Scientist: The target is an FMN-binding domain-containing protein from Lactobacillus, possibly just one domain of it, and the binder is a nanobody.

Target sequence: MKFKSGSYSSELEKPVKLKADVEIKNNQITDVKLSSAKGERKIEPELEAEFKGQIVSAQSVNIDGISSASILTKAVKSVVGNALAQARLDEESK

Starting nanobody: QVQLVESGGGLVQAGGSLRLSCAASGFISEYADFYWYRQAPGKEREWVAAIAWAGGETRYADSVKGRFTISRDNAKNTVYLQMNSLKPEDTAVYYCNVINLTRSGIWVRYWGQGTQVTVSA

Backbone model:
């Protein structure tokens, strides 16, 4: 998977509201922030750090999160995945 | 504030069964997920099972699949862990945990105090 360097954002409205901000540098996911649309805290810091750590380590949203059945985990994967899709160079051109 | 109280632990012989309960007080969102974790002496806490509060979807650690069943009773704000075919390696303090969406819209994790399960050979 190749990513264009830059900052990418996506928002999820359903089933729960969540915004992801993803930073990419030199084809690497370097940061993931999870917040409200206004940038306010939506996730306790320890939980947010867990998601960020897994995504950065995996360099994808193919992660277990807290539990793959979790509503929160599914929301995080969806909103970060949408942000990553904006950064892709080839595979998801359609 | 959410408070979780586990009960039902005890001493049981290998091959036996126990049923743990986790009673929750406070506001529980329909989007909450409940978990059982356990911690054996000298080991790190490990995940055992999970259940979605509203939909009831479940997940299990490989070490307990087919032996343990997580369930819930939404009317009683209670989650259960039915533990069958118990083995000495299941000996641990069992913790209930919830990841809840608070009324203010923040996702927060809460832990119970734990209940001891001891499985004798």

Where is the site?

Colleague: It spans the target's loop residues Pro15, Val16, Arg41 to Glu44 and Ile66 to Ser70, plus helical Leu47, Glu50, Ile71, Leu72 and Lys74. Numbering is sequential along each chain, with no antibody scheme. All structures and changes in binding here are predictions, not measurements.

Scientist: The first candidate is Tyr35→Asp + Ala52→Val. In CDR1, Tyr35 rests against target Ile66 and Ser67, while Ala52 in CDR2 has no stable contact. What happens?

Colleague: It ranks better and becomes the running best. Asp35 meets target Ser68, and Val52 grazes Ser70 and Ile71. The binder's Asp33 gains contacts along target Ser68 to Ser70. Removing the ring may let that loop settle closer, though neither swap is tested alone.

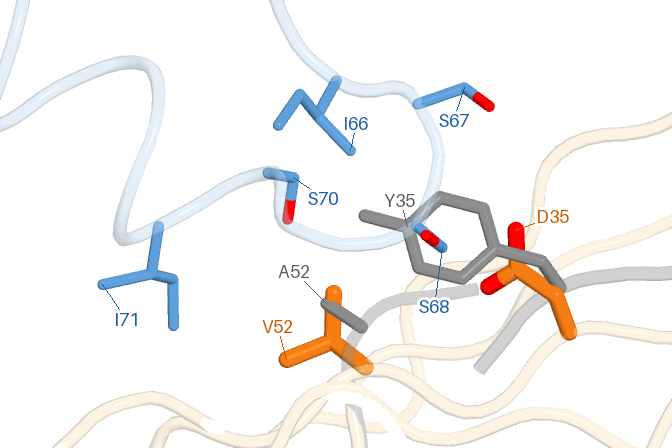
Tyr35→Asp + Ala52→Val beside target Ile66, Ser67, Ser68, Ser70 and Ile71, with old side chains gray, new ones orange and target residues blue. The close-ups each come from a single predicted structure, whose polar contacts are dashed; some don't hold up in repeat predictions, and the text doesn't count them.

Scientist: And Asp33→Glu + Ile99→Met? Asp33 hydrogen-bonds to target Ser70 and touches Ser68 and Ala69. Ile99, in CDR3, contacts target Leu47, Ser68 and Ala69.

Colleague: The pair ranks far worse. Glu33 keeps the hydrogen bonds but loses packing on Ala69 and Ser70, and Met99 loses Ser68. Longer side chains may fit this loop poorly.

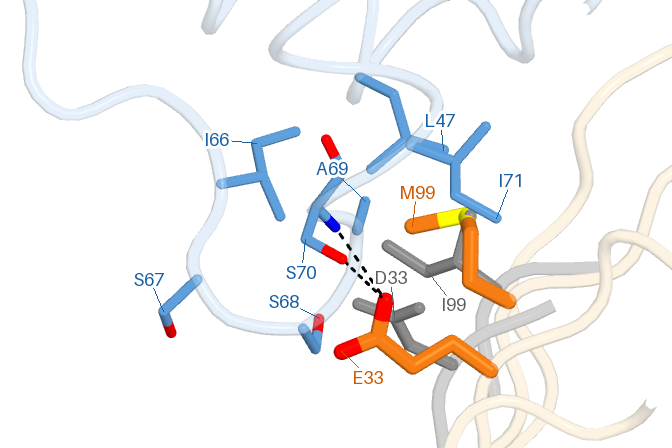
Asp33→Glu + Ile99→Met near target Leu47 and Ile66 to Ile71.

Scientist: What about Asp33→Phe alone, replacing that same partner of target Ser70?

Colleague: It is expected to reduce affinity sharply. Phe33 lies against target Ser67 and Ser70, but its ring cannot accept hydrogen bonds. Losing those bonds and adding bulk probably both matter.

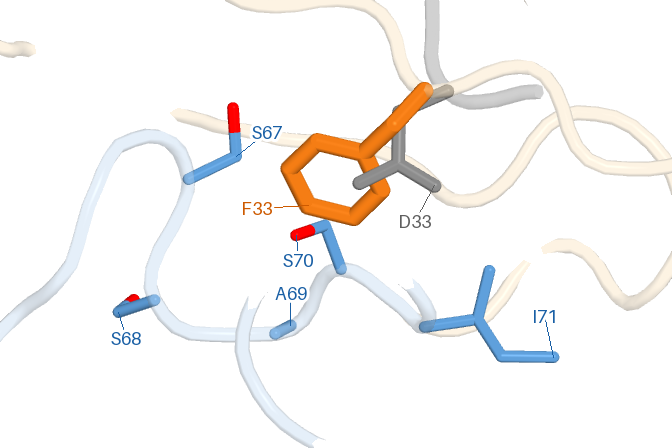
Asp33→Phe beside target Ser67 to Ile71.

Scientist: Next is Ile99→Arg + Ile106→Val, both in CDR3. Ile99 touches target Leu47, Ser68 and Ala69, and Ile106 touches Lys42.

Colleague: The calculation strongly disfavors it and finds no reliable binding pose. A long, charged side chain at 99 could be hard to accommodate, but there are no contacts to check that against.

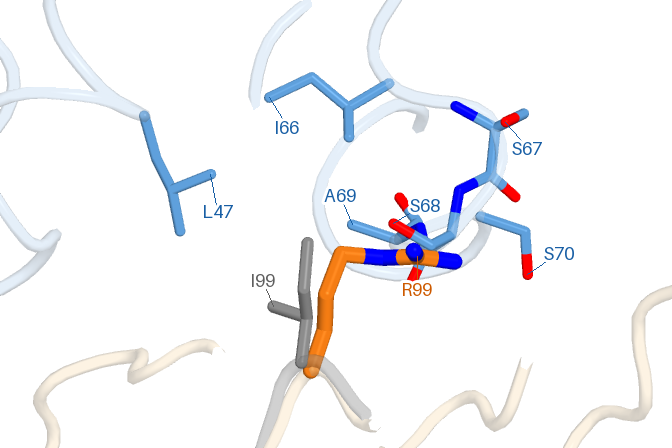
Ile99→Arg, laid onto the earlier design's pose, near target Leu47 and Ile66 to Ser70.

Scientist: How does Ile99→Val fare, starting from those same contacts at 99?

Colleague: It outperforms the running best in silico and takes its place. Val99 lets go of target Leu47 but keeps Ser68 and Ala69, while the binder's Asp35 and Tyr37 gain hydrogen bonds to target Ser67. Having one methylene less seems to let the surfaces close up.

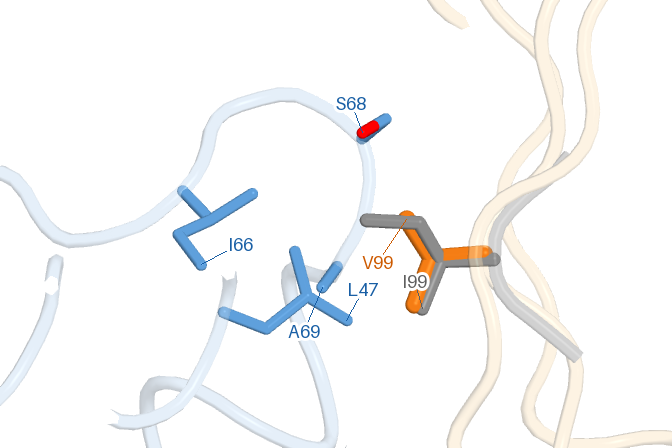
Ile99→Val among target Leu47, Ile66, Ser68 and Ala69.

Scientist: Then Val52→Ile + Val99→Ile? Val52 skims target Ser70 and Ile71, and Val99 contacts Ser68 and Ala69.

Colleague: This ranks worse. Ile52 packs against target Ser70 and Ile99 regains Leu47, but the binder's Tyr31 and Arg59 lose backbone hydrogen bonds to target Pro15 and Ser67, respectively. Undoing the previous swap plausibly contributes.

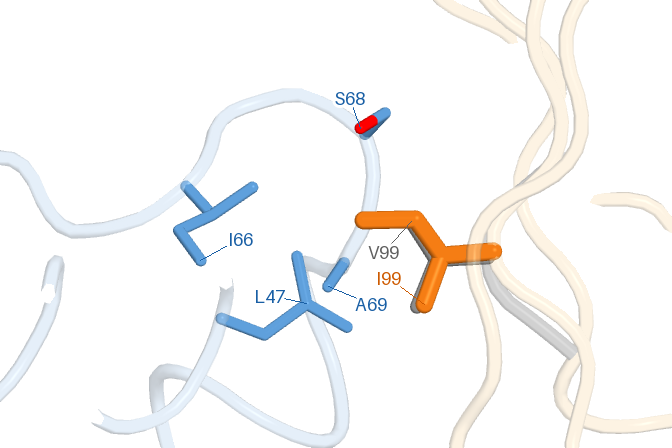
Val99→Ile among target Leu47, Ile66, Ser68 and Ala69.

Scientist: Consider Tyr31→Arg + Val99→Glu. Tyr31, in CDR1, covers target Pro15, Val16 and Ile71 and bonds to Pro15's backbone. Val99 touches target Ser68 and Ala69.

Colleague: That is computed to be highly unfavorable, and the pose becomes uncertain. Both swaps put charge against largely nonpolar surfaces, so either could be responsible.

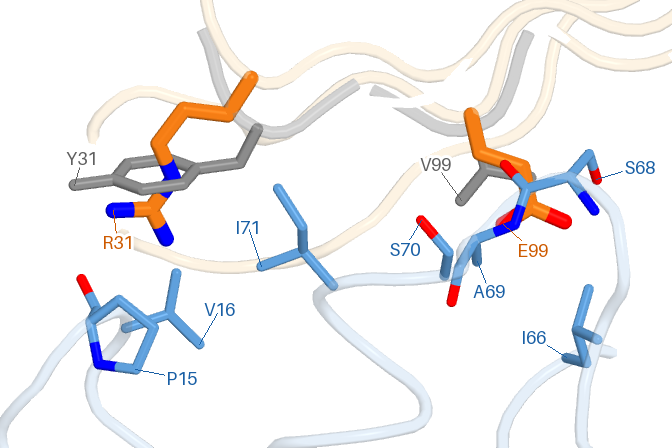
Tyr31→Arg + Val99→Glu, laid onto the earlier design's pose, near target Pro15, Val16, Ile66 and Ser68 to Ile71.

Scientist: What of Asp35→Leu + Val52→Gln? Asp35 hydrogen-bonds to target Ser67 and Ser68's backbone, while Val52 only brushes Ser70 and Ile71.

Colleague: The calculation favors it, making it the running best. Leu35 meets target Ile66, and Gln52 bonds to Ala69's backbone. The binder's Asp33 shifts its backbone bond from target Ser70 to Ile71, and its Glu57 gains a salt bridge with target Lys74. Nonpolar packing and new polar partners may share the credit.

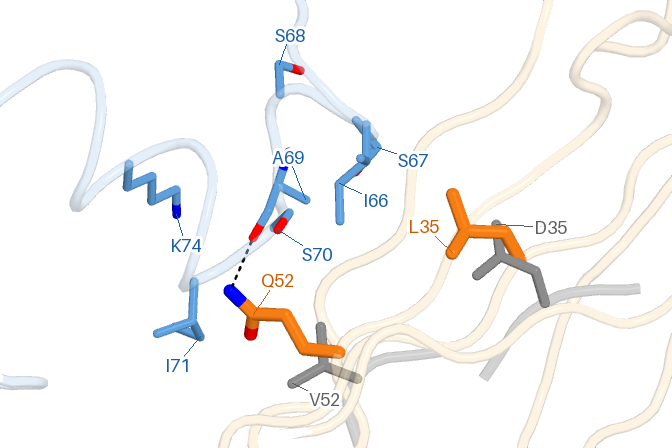
Asp35→Leu + Val52→Gln beside target Ile66 to Ile71 and Lys74.

Scientist: And Leu35→Phe + Glu57→Gly? Leu35 contacts target Ile66. Glu57, in CDR2, touches target Ala69 and pairs with Lys74.

Colleague: It underperforms in silico. Phe35 reaches target Ile66 and Ser67, but Gly57 hardly contacts Ala69 and cannot form the salt bridge. The missing charge pair or the larger ring could explain it.

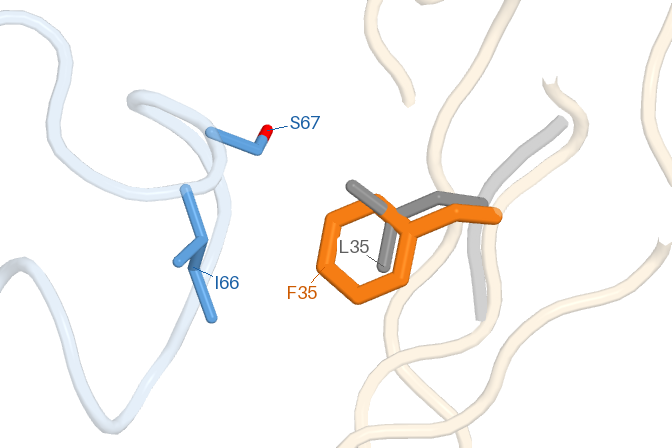
Leu35→Phe beside target Ile66 and Ser67.

Scientist: Now Gln52→Ala + Ile106→Arg. Gln52 bonds to target Ala69's backbone, and Ile106 now leans on target Ile43.

Colleague: Affinity is expected to fall steeply. Ala52 cannot keep that bond. Arg106 bonds to target Arg41's backbone, but the binder's Gly105 and Asp33 lose their bonds to target Lys42 and Ile71, respectively. Both parts of the interface seem disturbed.

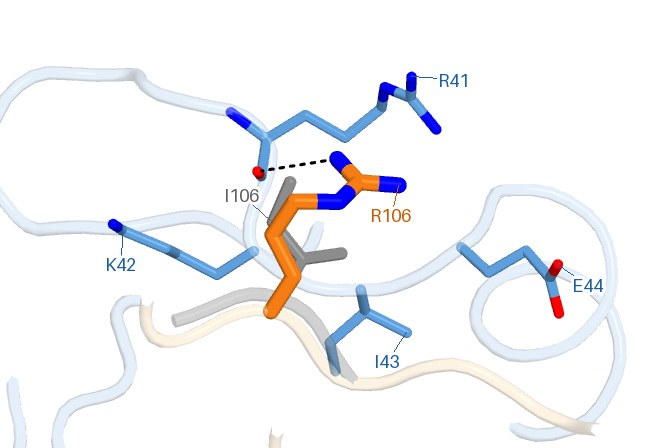
Ile106→Arg beside target Arg41 to Glu44.

Scientist: How about Tyr31→Leu + Val108→Lys? Tyr31 covers target Pro15, Val16 and Ile71, and Val108 in CDR3 grazes Glu44.

Colleague: It ranks about the same, so the running best stays. Leu31 touches that patch only lightly, while Lys108 lies against target Glu44. Both swaps may be tolerated, or a gain may offset a loss.

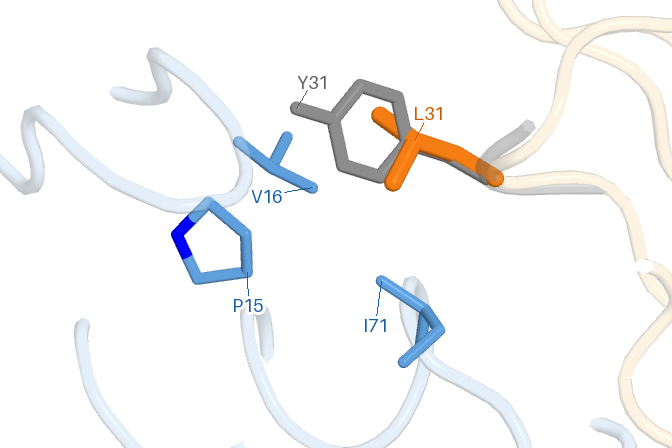
Tyr31→Leu near target Pro15, Val16 and Ile71.

Scientist: What does Leu35→Tyr do by itself, with Leu35 resting on target Ile66?

Colleague: It is computed to be unfavorable. Tyr35 still touches Ile66, so the contacts don't explain the drop. Leucine's smaller, aliphatic shape may simply fit better.

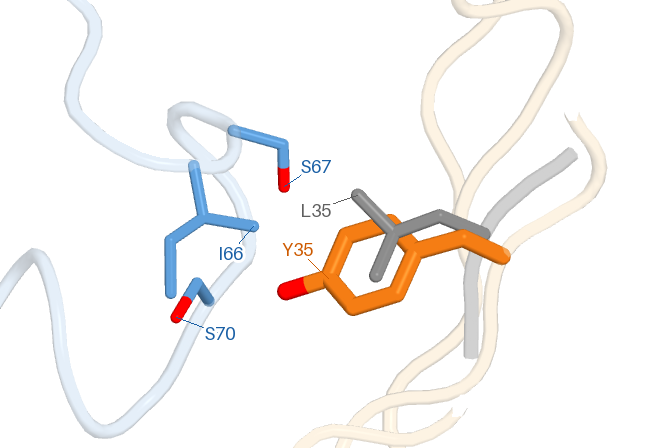
Leu35→Tyr near target Ile66, Ser67 and Ser70.

Scientist: Next comes Tyr31→Gly + Arg59→Lys. Tyr31 covers target Pro15, Val16 and Ile71. Arg59, in CDR2, hydrogen-bonds to target Ser68 and touches Ala69.

Colleague: This candidate ranks worse. Gly31 retains only a faint contact with target Ile71, and Lys59 touches Ser68 and Ala69 without the hydrogen bond. Uncovering the nonpolar patch may be costly, though this pair alone cannot establish that.

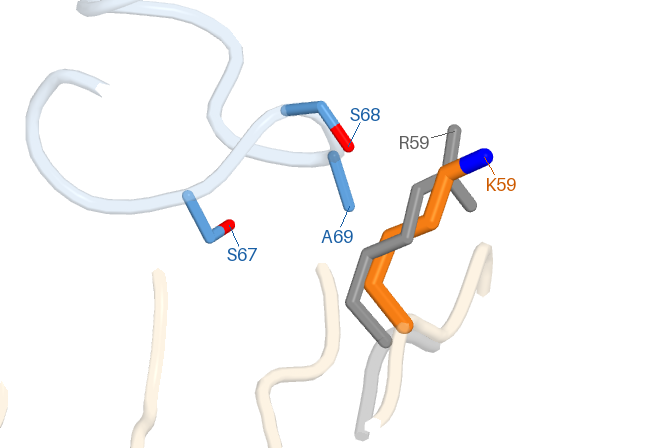
Arg59→Lys beside target Ser67, Ser68 and Ala69.

Scientist: And Arg59→Asp + Val99→Arg? Arg59 engages target Ser68 and Ala69, and Val99 now sits against Ile66.

Colleague: The calculation disfavors it. Asp59 keeps a bond to target Ser68 but loses Ala69. Arg99 leaves Ile66, packs against Leu47 and bonds to Thr73. Arginine can evidently find a place here, but its new contacts may not repay partly burying a charge.

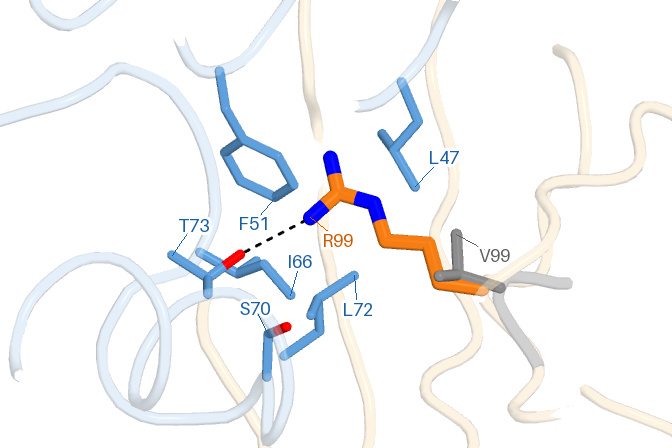
Val99→Arg among target Leu47, Phe51, Ile66, Ser70, Leu72 and Thr73.

Scientist: What about Ile106→Asp, at the residue leaning on target Ile43?

Colleague: It is expected to reduce affinity. Asp106 bonds to target Lys42's backbone, but the Ile43 packing and the binder's Gly105 bond to Lys42 disappear. As with arginine at 106, a charged residue seems to unsettle this stretch.

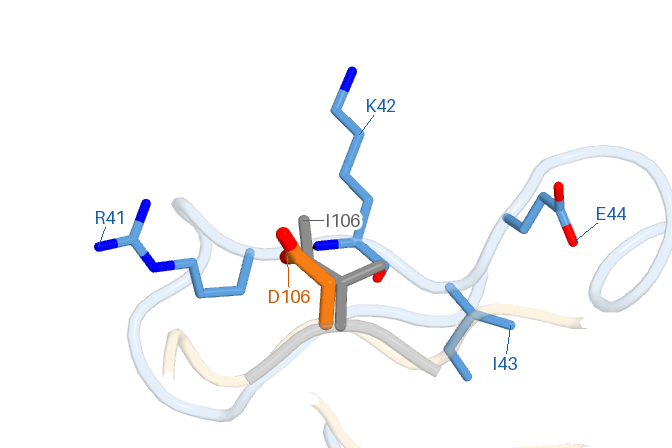
Ile106→Asp beside target Arg41 to Glu44.

Scientist: Take Ala50→Phe + Arg109→Asn. Ala50, in CDR2, skims target Ser67. Arg109, in CDR3, makes a backbone bond to target Glu44 and a salt bridge with Glu50.

Colleague: It underperforms badly in silico. Phe50 contacts target Ser67, Ala69 and Ser70. Asn109 keeps the backbone bond and touches Leu47, but the salt bridge goes, as does the one from the binder's Glu57 to target Lys74. Crowding and lost charge pairing may both contribute.

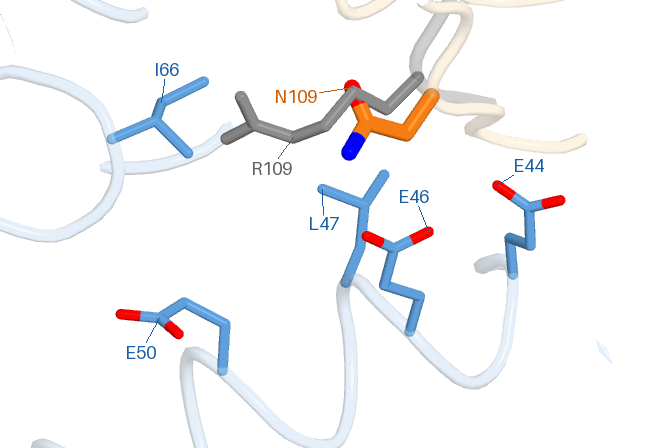
Arg109→Asn near target Glu44, Glu46, Leu47, Glu50 and Ile66.

Scientist: And Arg59→Lys on its own, where arginine bonds to target Ser68 and touches Ala69?

Colleague: The ranking is essentially unchanged, and the running best stays. Lys59 packs against both residues without the hydrogen bond, which therefore looks dispensable. That points to Tyr31→Gly as the likely liability in the earlier pair.

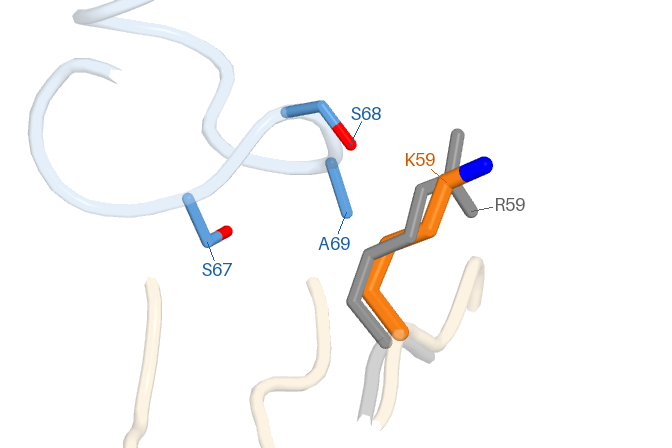
Arg59→Lys next to target Ser67 to Ala69.

Scientist: How does Trp107→Asp fare? This CDR3 tryptophan contacts target Val16, Ile43 and Leu72, and its backbone pairs with those of Lys42 and Glu44.

Colleague: It ranks far worse, with no dependable pose. A small, charged side chain cannot fill that hydrophobic surface, suggesting that the tryptophan anchors the loop.

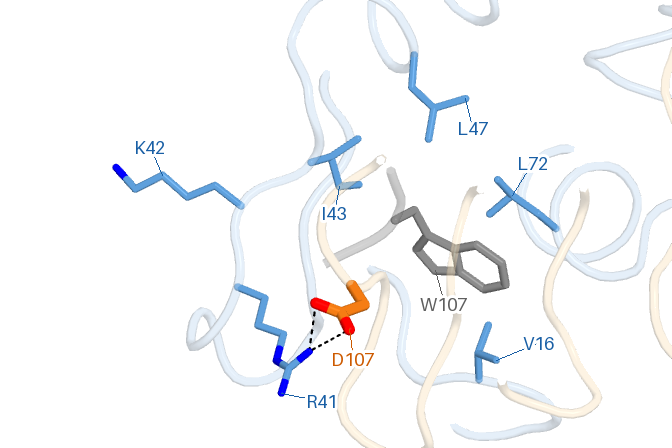
Trp107→Asp among target Val16, Arg41, Lys42, Ile43, Leu47 and Leu72.

Scientist: What about Leu101→Ile + Gly105→Leu in CDR3? Leu101 brushes target Val16, and Gly105's backbone bonds to target Lys42.

Colleague: The pair is computed to be unfavorable. Ile101 has no lasting contact, and Leu105 merely grazes Lys42, without the bond. Glycine may allow a backbone shape that leucine resists, though the swaps aren't separated.

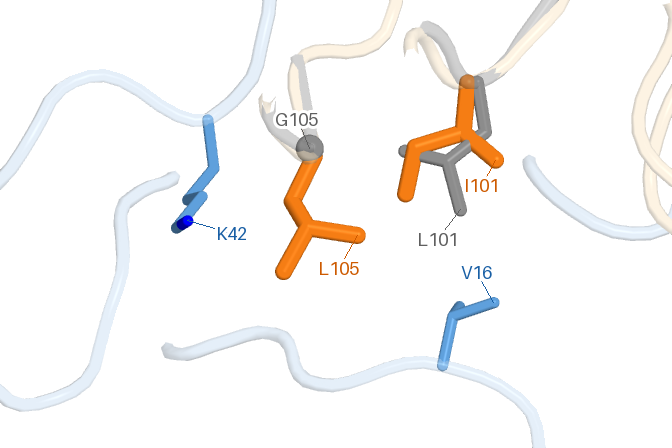
Leu101→Ile + Gly105→Leu near target Val16 and Lys42.

Scientist: Which design comes out best overall?

Colleague: The one carrying Tyr35→Leu + Ala52→Gln + Ile99→Val relative to the start. It ranks far better than the starting nanobody, and its interface is confidently predicted.

Its sequence: QVQLVESGGGLVQAGGSLRLSCAASGFISEYADFLWYRQAPGKEREWVAAIQWAGGETRYADSVKGRFTISRDNAKNTVYLQMNSLKPEDTAVYYCNVVNLTRSGIWVRYWGQGTQVTVSA

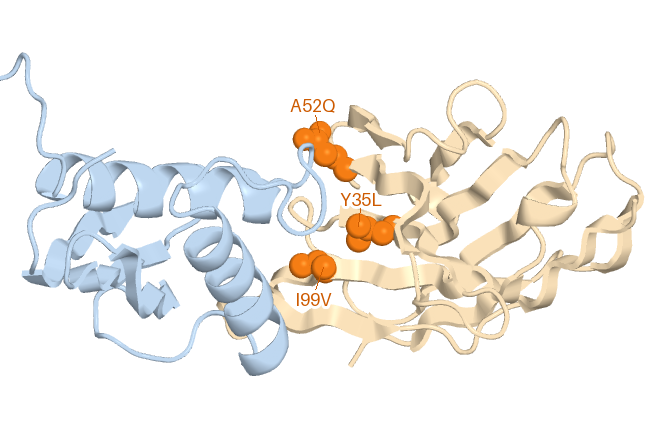
The whole final complex, with the target pale blue, the binder pale orange and side chains that differ from the start as orange spheres.

Scientist: So what does this target want from a binder?

Colleague: The predictions favor two gripping regions. In one, the binder's Trp107 covers target Val16, Ile43 and Leu72, while Gly105, Trp107 and Arg109 make backbone bonds to target Lys42 and Glu44. Nonpolar Ile106 supports this against target Ile43.

In the other, the binder's Asp33 offers a short hydrogen-bond acceptor to target Ser70 and Ile71's backbone, and modest aliphatic side chains, Leu35 and Val99, meet target Ile66. Binder position 31 appears to need a nonpolar surface for target Pro15, Val16 and Ile71, while 59 accepts arginine or lysine. Gln52's bond to target Ala69 and the salt bridges from Glu57 and Arg109 to target Lys74 and Glu50 look useful, though none is tested alone.

The predictions argue against rings at binder positions 33 and 35, anything larger than valine at 99, aspartate at 106 or 107, and swaps that disturb CDR3's backbone pairing with the target.